# Swapping side chains on a minibinder for a DUF1840 protein

An arginine projected from a helix of the target, a DUF1840 domain-containing protein from Marinomonas, placing a positive charge between a loop and a set of strands bearing hydrophobic side chains. Against this site sat a helical minibinder of 83 residues. All structures and outcomes here were computed from a model, so they are plausible but unmeasured.

Target sequence: MLMTFQCNASADITMFGSVGLKMVTMMGQPETKSGAIKADNIPHALDQLKAAVTREKENDQPMQSNDNAEQDEPTVSLATRAVPLIEMLNAAIQEDCPIMWQCQ

Starting binder: SEYYKLWKKIVVKIKKKLEKGEKVSDKEYYDLIGFNVPGNKKGIKLYIKVLKKIVKKNKKNKKIRKLAKEMIKVNKKQYKKLN

Modelled complex:
Amino acid sequence: MLMTFQCNASADITMFGSVGLKMVTMMGQPETKSGAIKADNIPHALDQLKAAVTREKENDQPMQSNDNAEQDEPTVSLATRAVPLIEMLNAAIQEDCPIMWQCQ
Amino acid sequence: SEYYKLWKKIVVKIKKKLEKGEKVSDKEYYDLIGFNVPGNKKGIKLYIKVLKKIVKKNKKNKKIRKLAKEMIKVNKKQYKKLN
């Protein structure tokens, strides 16, 4: 299952449905396969997404210890996968546009 | 950007593995297939090419084939929307 986010101010973003649903909840929205965020609510959603991404990094890697290194990890992080969505939300704020998402 | 550089590194690595007949893990496929390739026709063409190779090379892995086919469809639509 793939989820697509759409905004008039940006190109479409497609990600795995499980990853997309995580992004939706991180924006403070109900965990739904389709939905929308009104333009007026996007600044709040963006703040929530950024905070959640930072928190996921800290929980996922309480590193500890110093010597542990994820340096050889080729895995694309949740934070990295959020980058295009953060860019879409910023563009939506600037153009005063809503966003929407749906699964295929 | 750093996002695009990471994407290209992953795409090229998997492309080389497939060309050499090397095994590509499900994790590596998951890292690639779930990527968004915004705003670049050349990048979308490369991504679709590699996704088609994944479909061809994974005839017995229905989950990976289904996801790759869906991502091909999405990227073809996005390619038409650019320019």

That arginine, target Arg81, formed a salt bridge with binder Asp31 and a hydrogen bond with the backbone of binder Gly34. Binder Tyr3 lay against the target's helical surface, while binder Tyr30, Ile33 and Leu67 gathered around target Phe16. Each step was made on the best design so far, the template, and compared with it.

## Step 1: lysine 13 to arginine

Following this swap in the binder's first helix, predicted binding was essentially unchanged. Lys13 had no lasting partner, whereas arginine formed a salt bridge with target Glu73. Exposed ion pairs often gain little over contact with water, which may have applied here. The swap was set aside.

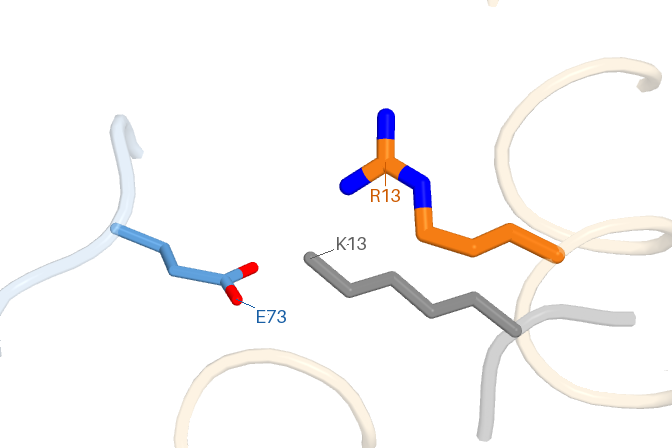
Lysine 13 to arginine near target Glu73, with the old side chain gray, the new one orange and the target blue. Throughout, dashed lines are the polar contacts of just the one model drawn; the text follows the consensus of the predictions, so the two can differ.

## Step 2: lysine 13 to arginine, asparagine 36 to serine

For this pair, predicted affinity went up. Asn36, in a binder loop, had rested on target Ile13 and hydrogen-bonded to the backbone of target Thr14. Serine kept only the bond, while binder Phe35 settled on target Thr80 and binder Pro38 on target Ile13 and Pro84. Binder Lys27 stopped leaning on target Thr75.

Arg13 found no stable partner and had been neutral alone, so the smaller serine probably helped, perhaps by letting the loop reseat. Both swaps entered the template.

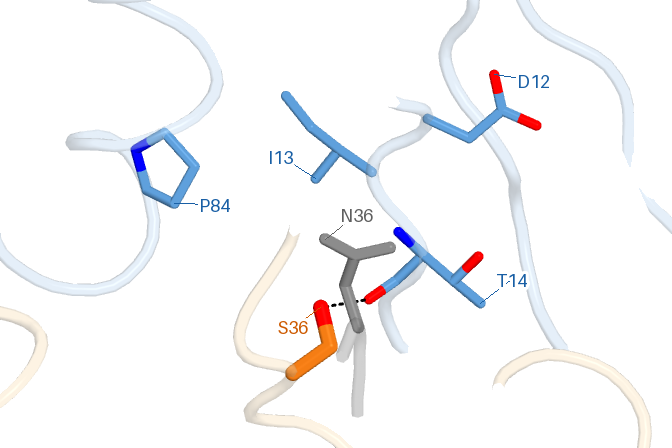
Asparagine 36 to serine, with target Asp12, Ile13, Thr14 and Pro84.

## Step 3: tyrosine 30 to glycine

With glycine installed, the binder was predicted to be far inferior. Tyr30, in the second helix, had lain against target Phe16, and without it no reliable bound arrangement emerged. Glycine removes the ring and tends to loosen helices, so either effect could have been responsible.

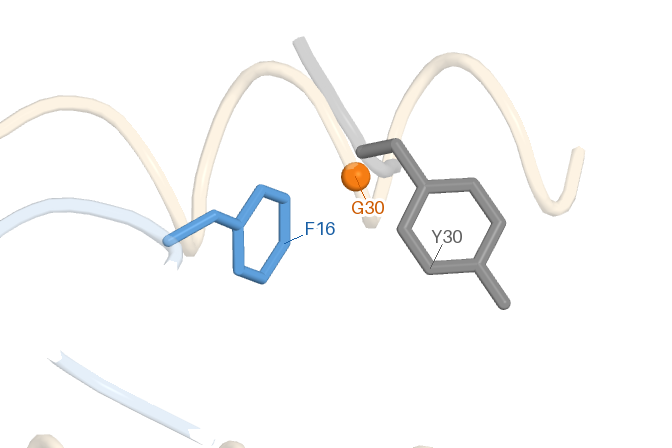
Tyrosine 30 to glycine beside target Phe16.

## Step 4: arginine 13 to glycine, proline 38 to phenylalanine

Following these swaps, modelled binding was impaired. In the binder loop, Phe38 kept proline's contact with target Pro84 but traded target Ile13 for Ala11. Binder Lys27 regained target Thr75, and position 13 had no regular partner either way. Both swaps could have made the backbone more flexible, and their effects were not separated.

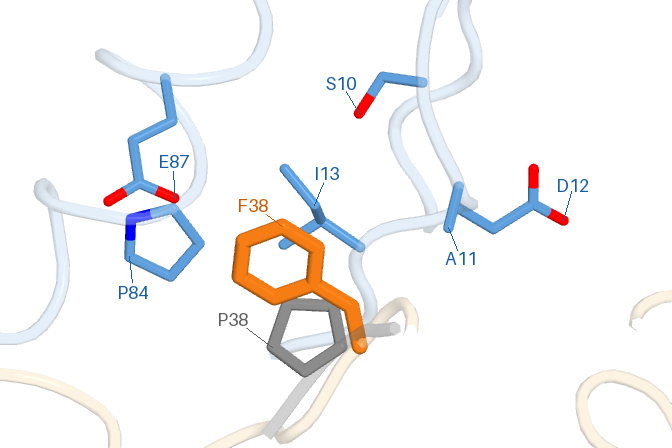
Proline 38 to phenylalanine among target Ala11, Ile13 and Pro84.

## Step 5: tyrosine 3 to aspartate, isoleucine 10 to leucine, aspartate 31 to isoleucine, glutamine 78 to methionine

This set sent predicted affinity sharply down, and the binder could not be placed with confidence. In the template, Tyr3 had covered target Thr80, Val83 and Pro84, and Ile10 had grazed target Val76. Binder Asp31 had paired with target Arg81, and binder Gln78 had bonded to the backbone of target Asp12. Aromatic packing and polar partners were removed together, so this step alone could not assign blame.

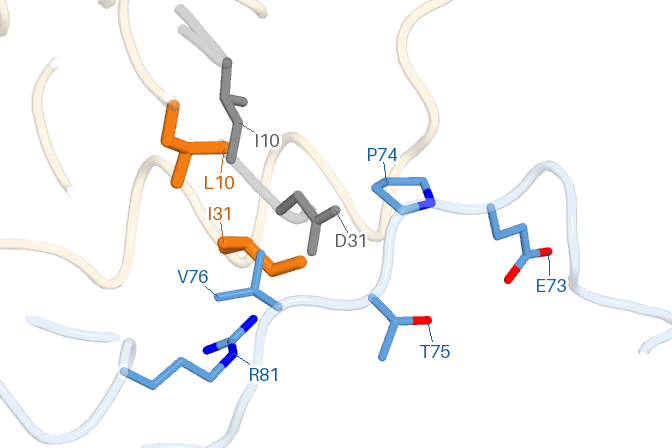
Aspartate 31 to isoleucine and isoleucine 10 to leucine, near target Val76 and Arg81.

## Step 6: lysine 27 to histidine

With histidine in the second helix, the binder was predicted to be about equivalent. Lys27 had held no persistent contact in this template, and histidine only brushed target Thr75. Binder Asp31 gained contact with target Thr75 and a bond to the backbone of target Val76, without evident benefit. The template stood.

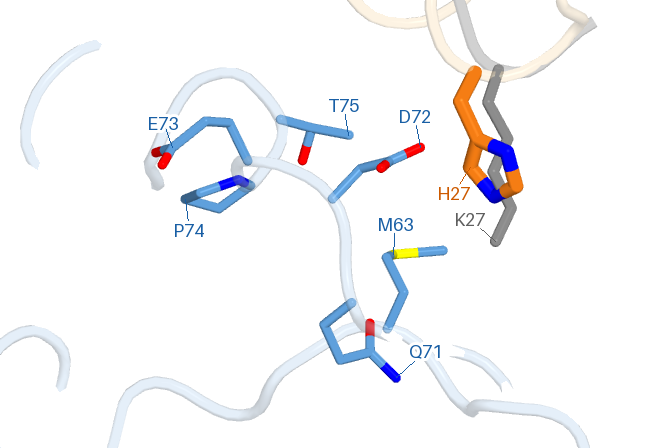
Lysine 27 to histidine alongside target Glu73, Pro74 and Thr75.

## Step 7: glutamate 28 to serine

Following this second-helix swap, computed binding stayed much the same. Glu28 had lacked a regular partner, and serine just reached target Glu73. Binder Ser25 bonded to that glutamate, while binder Ile10 and Arg13 met target Pro74 and Asp72, respectively. These extra loop contacts apparently counted for little, and the swap was dropped.

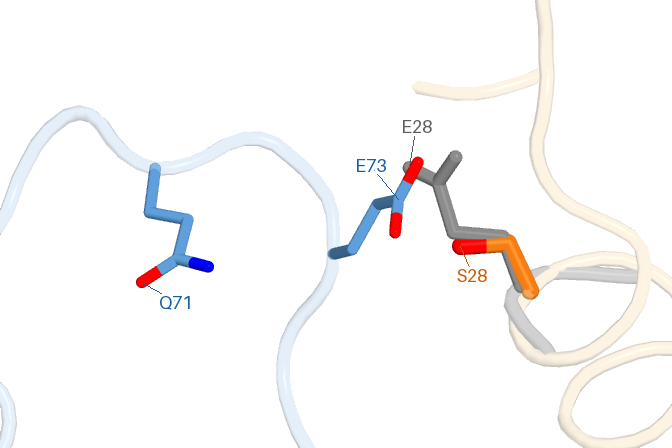
Glutamate 28 to serine near target Gln71 and Glu73.

## Step 8: glycine 34 to asparagine

On this swap, predicted affinity fell steeply. Gly34, at the end of the second helix, had offered its backbone to target Arg81, and with asparagine no convincing complex formed. The close approach probably left little room for a side chain, or required a backbone shape that suited glycine.

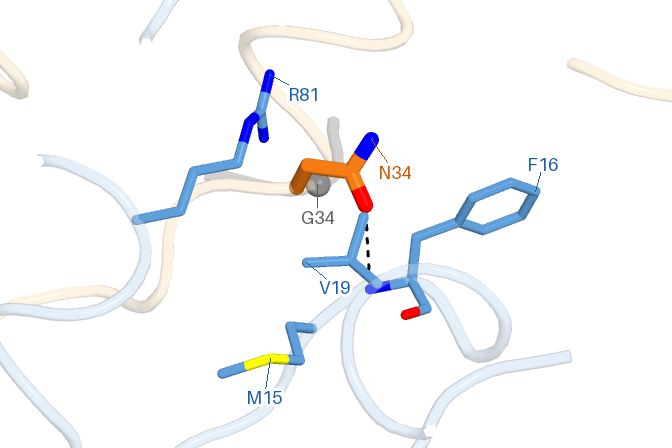
Glycine 34 to asparagine among target Met15, Phe16, Val19 and Arg81.

## Step 9: arginine 13 to tyrosine, lysine 27 to asparagine, glycine 34 to tyrosine, proline 38 to valine

With these installed, the binder was expected to be far poorer, and its placement became uncertain. Arg13 and Lys27 had no firm contacts to lose, but Gly34 had bonded to target Arg81 and Pro38 had rested on target Ile13 and Pro84. Given step 8, crowding at position 34 was the likeliest cause, though it was not isolated.

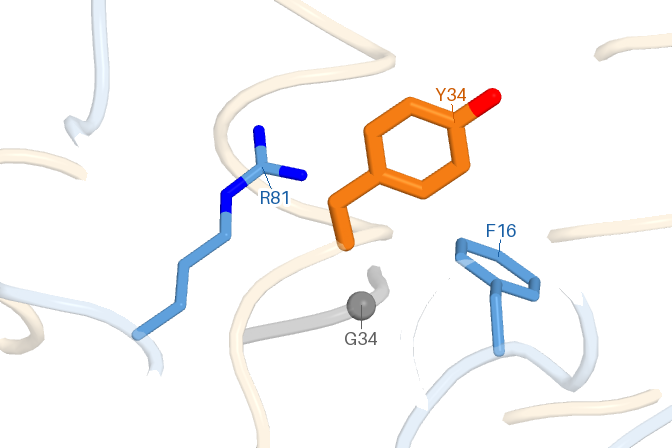
Glycine 34 to tyrosine with target Phe16 and Arg81.

## Step 10: glycine 34 to tyrosine, glutamine 78 to lysine

Following this pair, predicted binding was severely impaired, with no dependable docking. A bulky ring again replaced the glycine beside target Arg81, while lysine replaced the fourth-helix glutamine that had touched and bonded to target Asp12. The result fitted a lack of space at position 34, although Lys78 may have contributed.

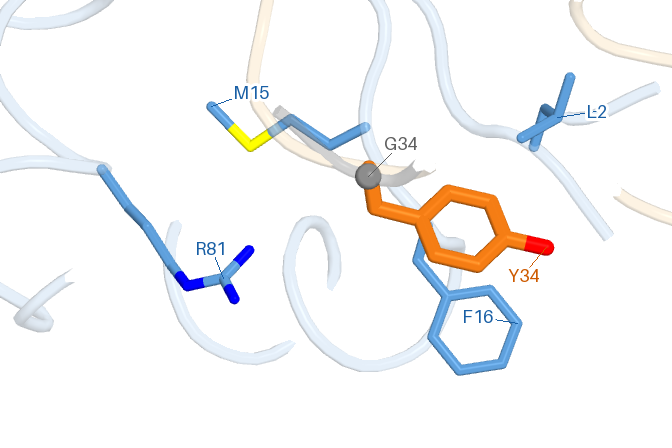
Glycine 34 to tyrosine amid target Leu2, Met15, Phe16 and Arg81.

## Step 11: isoleucine 33 to valine, leucine 67 to isoleucine, glutamate 70 to aspartate, glutamine 78 to phenylalanine

Here computed affinity dropped a long way, and no trustworthy complex remained. Binder Ile33 and Leu67 had flanked target Phe16, and binder Glu70 had skimmed target Leu2. Even conservative swaps could have disturbed that fit, while Phe78 could not reproduce glutamine's bond to target Asp12. No single cause could be identified.

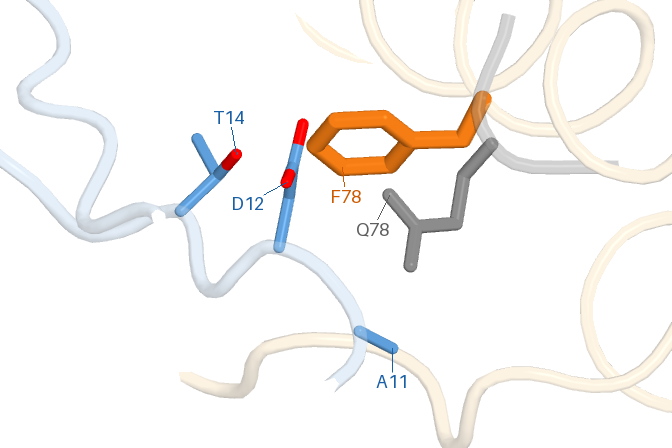
Glutamine 78 to phenylalanine near target Ala11, Asp12 and Thr14.

## Step 12: glutamate 28 to aspartate, glutamine 78 to methionine

With both in place, the binder was predicted to be inferior. Asp28 put a negative charge near target Glu73, and Met78 still touched target Asp12 but lost the backbone bond. Binder Ser36 also released target Thr14, and binder Pro38 left target Ile13 and Pro84. Repulsion, lost hydrogen bonds and looser packing were all plausible costs.

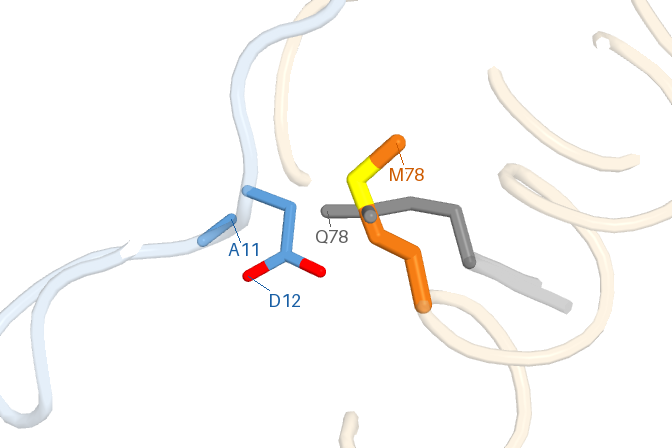
Glutamine 78 to methionine beside target Ala11 and Asp12.

## Step 13: lysine 27 to arginine

Following this swap, modelled binding was about the same. Arginine made glancing contact with target Thr75, where lysine had made nothing lasting. Binder Gln78 lost its bond to the backbone of target Asp12, suggesting that this bond was dispensable by itself. The template kept lysine.

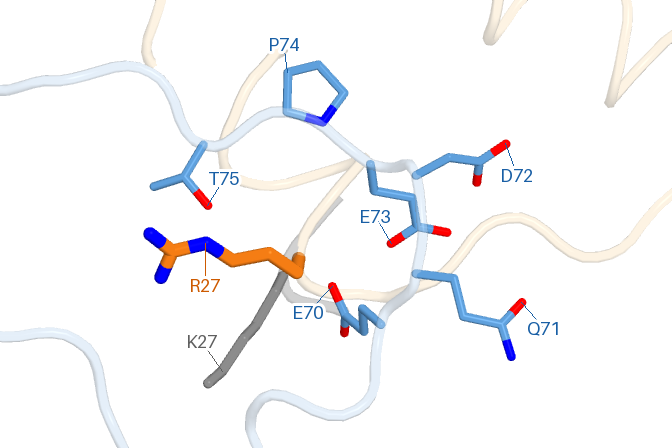
Lysine 27 to arginine along target Glu70 through Thr75.

## Step 14: tyrosine 3 to aspartate

This single swap drove predicted affinity far down, leaving no credible bound position. Tyr3, in the first helix, had spread across target Thr80, Val83 and Pro84. A short, charged side chain was presumably a poor match for that largely nonpolar patch. This swap could have sufficed for the loss in step 5, though that did not clear its companions.

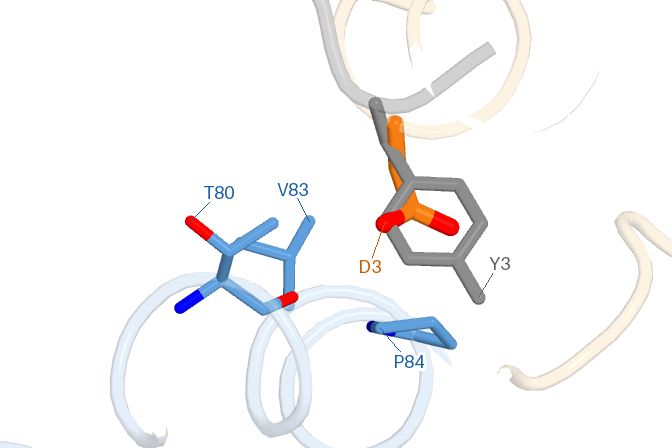
Tyrosine 3 to aspartate against target Thr80, Val83 and Pro84.

## Step 15: serine 36 to glutamine

With glutamine in the loop, the binder was computed to be weaker. Gln36 kept serine's bond to target Thr14, added another to the backbone of target Asp12, and lay on target Ile13 and Pro84. However, binder Pro38 lost those same packing partners, and binder Gln78 lost its bond to target Asp12. The longer side chain seemed to gain contacts at its neighbours' expense.

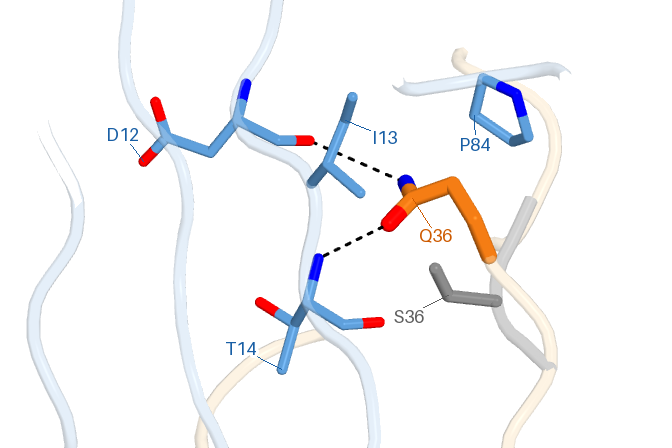
Serine 36 to glutamine with target Asp12, Ile13, Thr14 and Pro84.

## Step 16: arginine 13 to tyrosine, glutamate 28 to histidine, proline 38 to tryptophan, leucine 67 to methionine

Following these swaps, predicted binding weakened. At previously unengaged positions, Tyr13 met target Glu73 and Pro74, and His28 bonded to target Glu73. Trp38 kept target Pro84 and exchanged Ile13 for Ala11 and Glu87, while Met67 reached target Met1 as well as Phe16.

Against these gains, binder Gly34 lost its bond to target Arg81, and binder Gln78 its packing on target Asp12. The added bulk may have eased the binder away from the centre of the site.

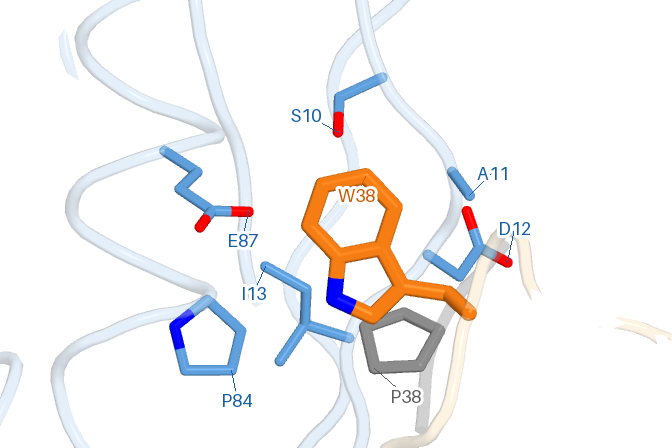
Proline 38 to tryptophan among target Ala11, Ile13, Pro84 and Glu87.

## Step 17: asparagine 40 to aspartate

For this loop swap, predicted affinity rose. Neither residue held a contact with the target, so the effect was probably indirect, through loop shape or charge. The backbone of binder Asp31 gained a bond to target Arg81, and binder Ser36 met target Ile13. Meanwhile, binder Phe35 left target Thr80, and binder Pro38 left target Ile13 and Pro84. This mixed exchange did not clearly explain the gain. Asp40 joined the template.

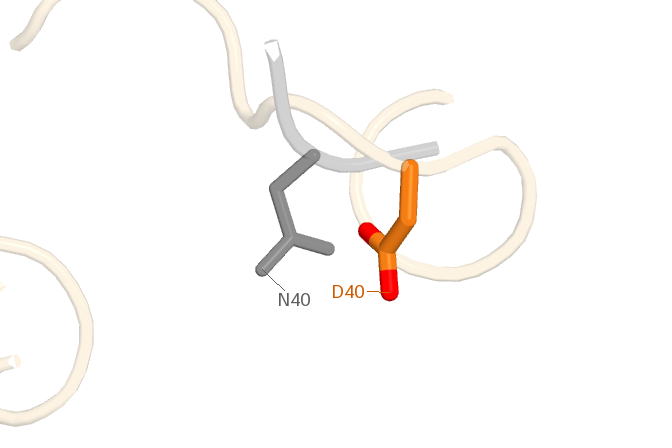
Asparagine 40 to aspartate, with no target residue near enough to draw.

## Step 18: isoleucine 10 to lysine, isoleucine 33 to leucine, glycine 39 to glutamine, valine 74 to alanine

With these installed, the binder was predicted to be far superior. Where Ile10 had only grazed target Val76, lysine lay against it and formed a salt bridge with target Glu73, joined by binder Arg13. Leu33 retained the contact with target Phe16, and Ala74, in the fourth helix, touched target Leu2 instead of Thr14.

In the binder loop, Gln39 bonded to the backbone of target Asp12, where glycine had had no partner, and Val37 made a backbone-to-backbone bond with target Thr14. Binder Ser36 gave up target Ile13 and Thr14, and binder Tyr30 left target Phe16. Better charge pairing and a reseated loop were plausible reasons for the gain, but no swap was tested alone. All four were kept.

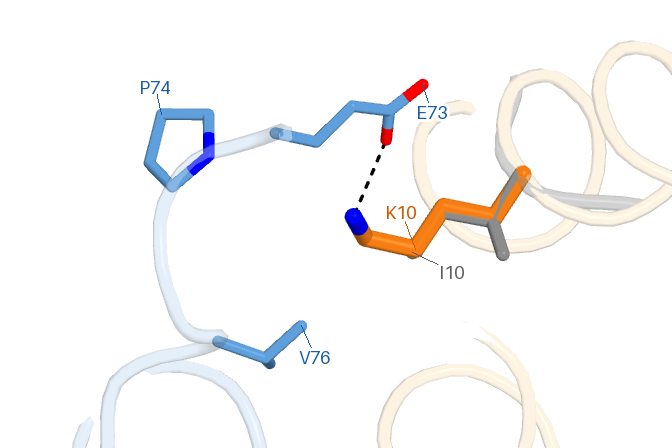
Isoleucine 10 to lysine near target Glu73, Pro74 and Val76, with the old binder laid onto the new pose.

## The resulting design and what the target favored

The best design came from step 18 and was predicted to bind far better than the start, with a confidently modelled interface. It carried Lys10, Arg13, Leu33, Ser36, Gln39, Asp40 and Ala74.

Final binder: SEYYKLWKKKVVRIKKKLEKGEKVSDKEYYDLLGFSVPQDKKGIKLYIKVLKKIVKKNKKNKKIRKLAKEMIKANKKQYKKLN

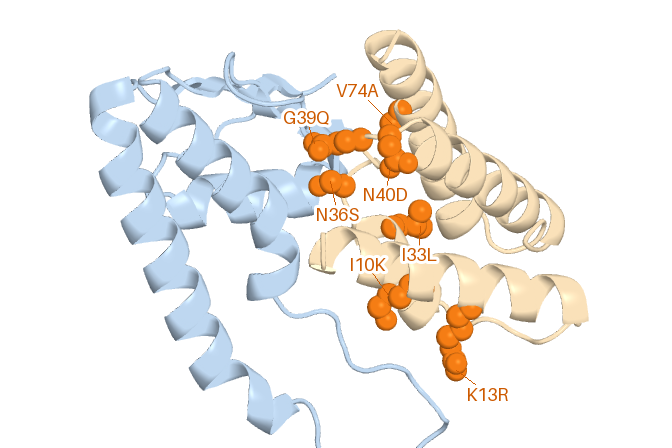
The whole final complex, with the target pale blue, the binder pale orange and side chains that differ from the start as orange spheres.

The predictions favored an aromatic side chain at binder position 3 over target Thr80, Val83 and Pro84, and glycine at 34 beside an acidic residue at 31 to receive target Arg81. Hydrophobic Leu33, Leu67 and Met71 on the binder surrounded target Phe16. Binder Tyr30 also looked worth keeping, perhaps partly for its helix, since its target contact eventually disappeared.

Around that centre, the best model set positive side chains at binder positions 10 and 13 against target Glu73, and binder Lys81 against target Asp12. The favored binder loop had a small serine at 36 and aspartate at 40, with Val37 and Gln39 bonding to the target's backbone.

The predictions disfavored aspartate at binder position 3, glycine at 30, added bulk at 34 and glutamine at 36. Replacing binder Pro38 or Gln78 always accompanied a loss, though neither was changed alone. Extra peripheral contacts often brought no predicted benefit, and every improvement preserved the hold on target Arg81.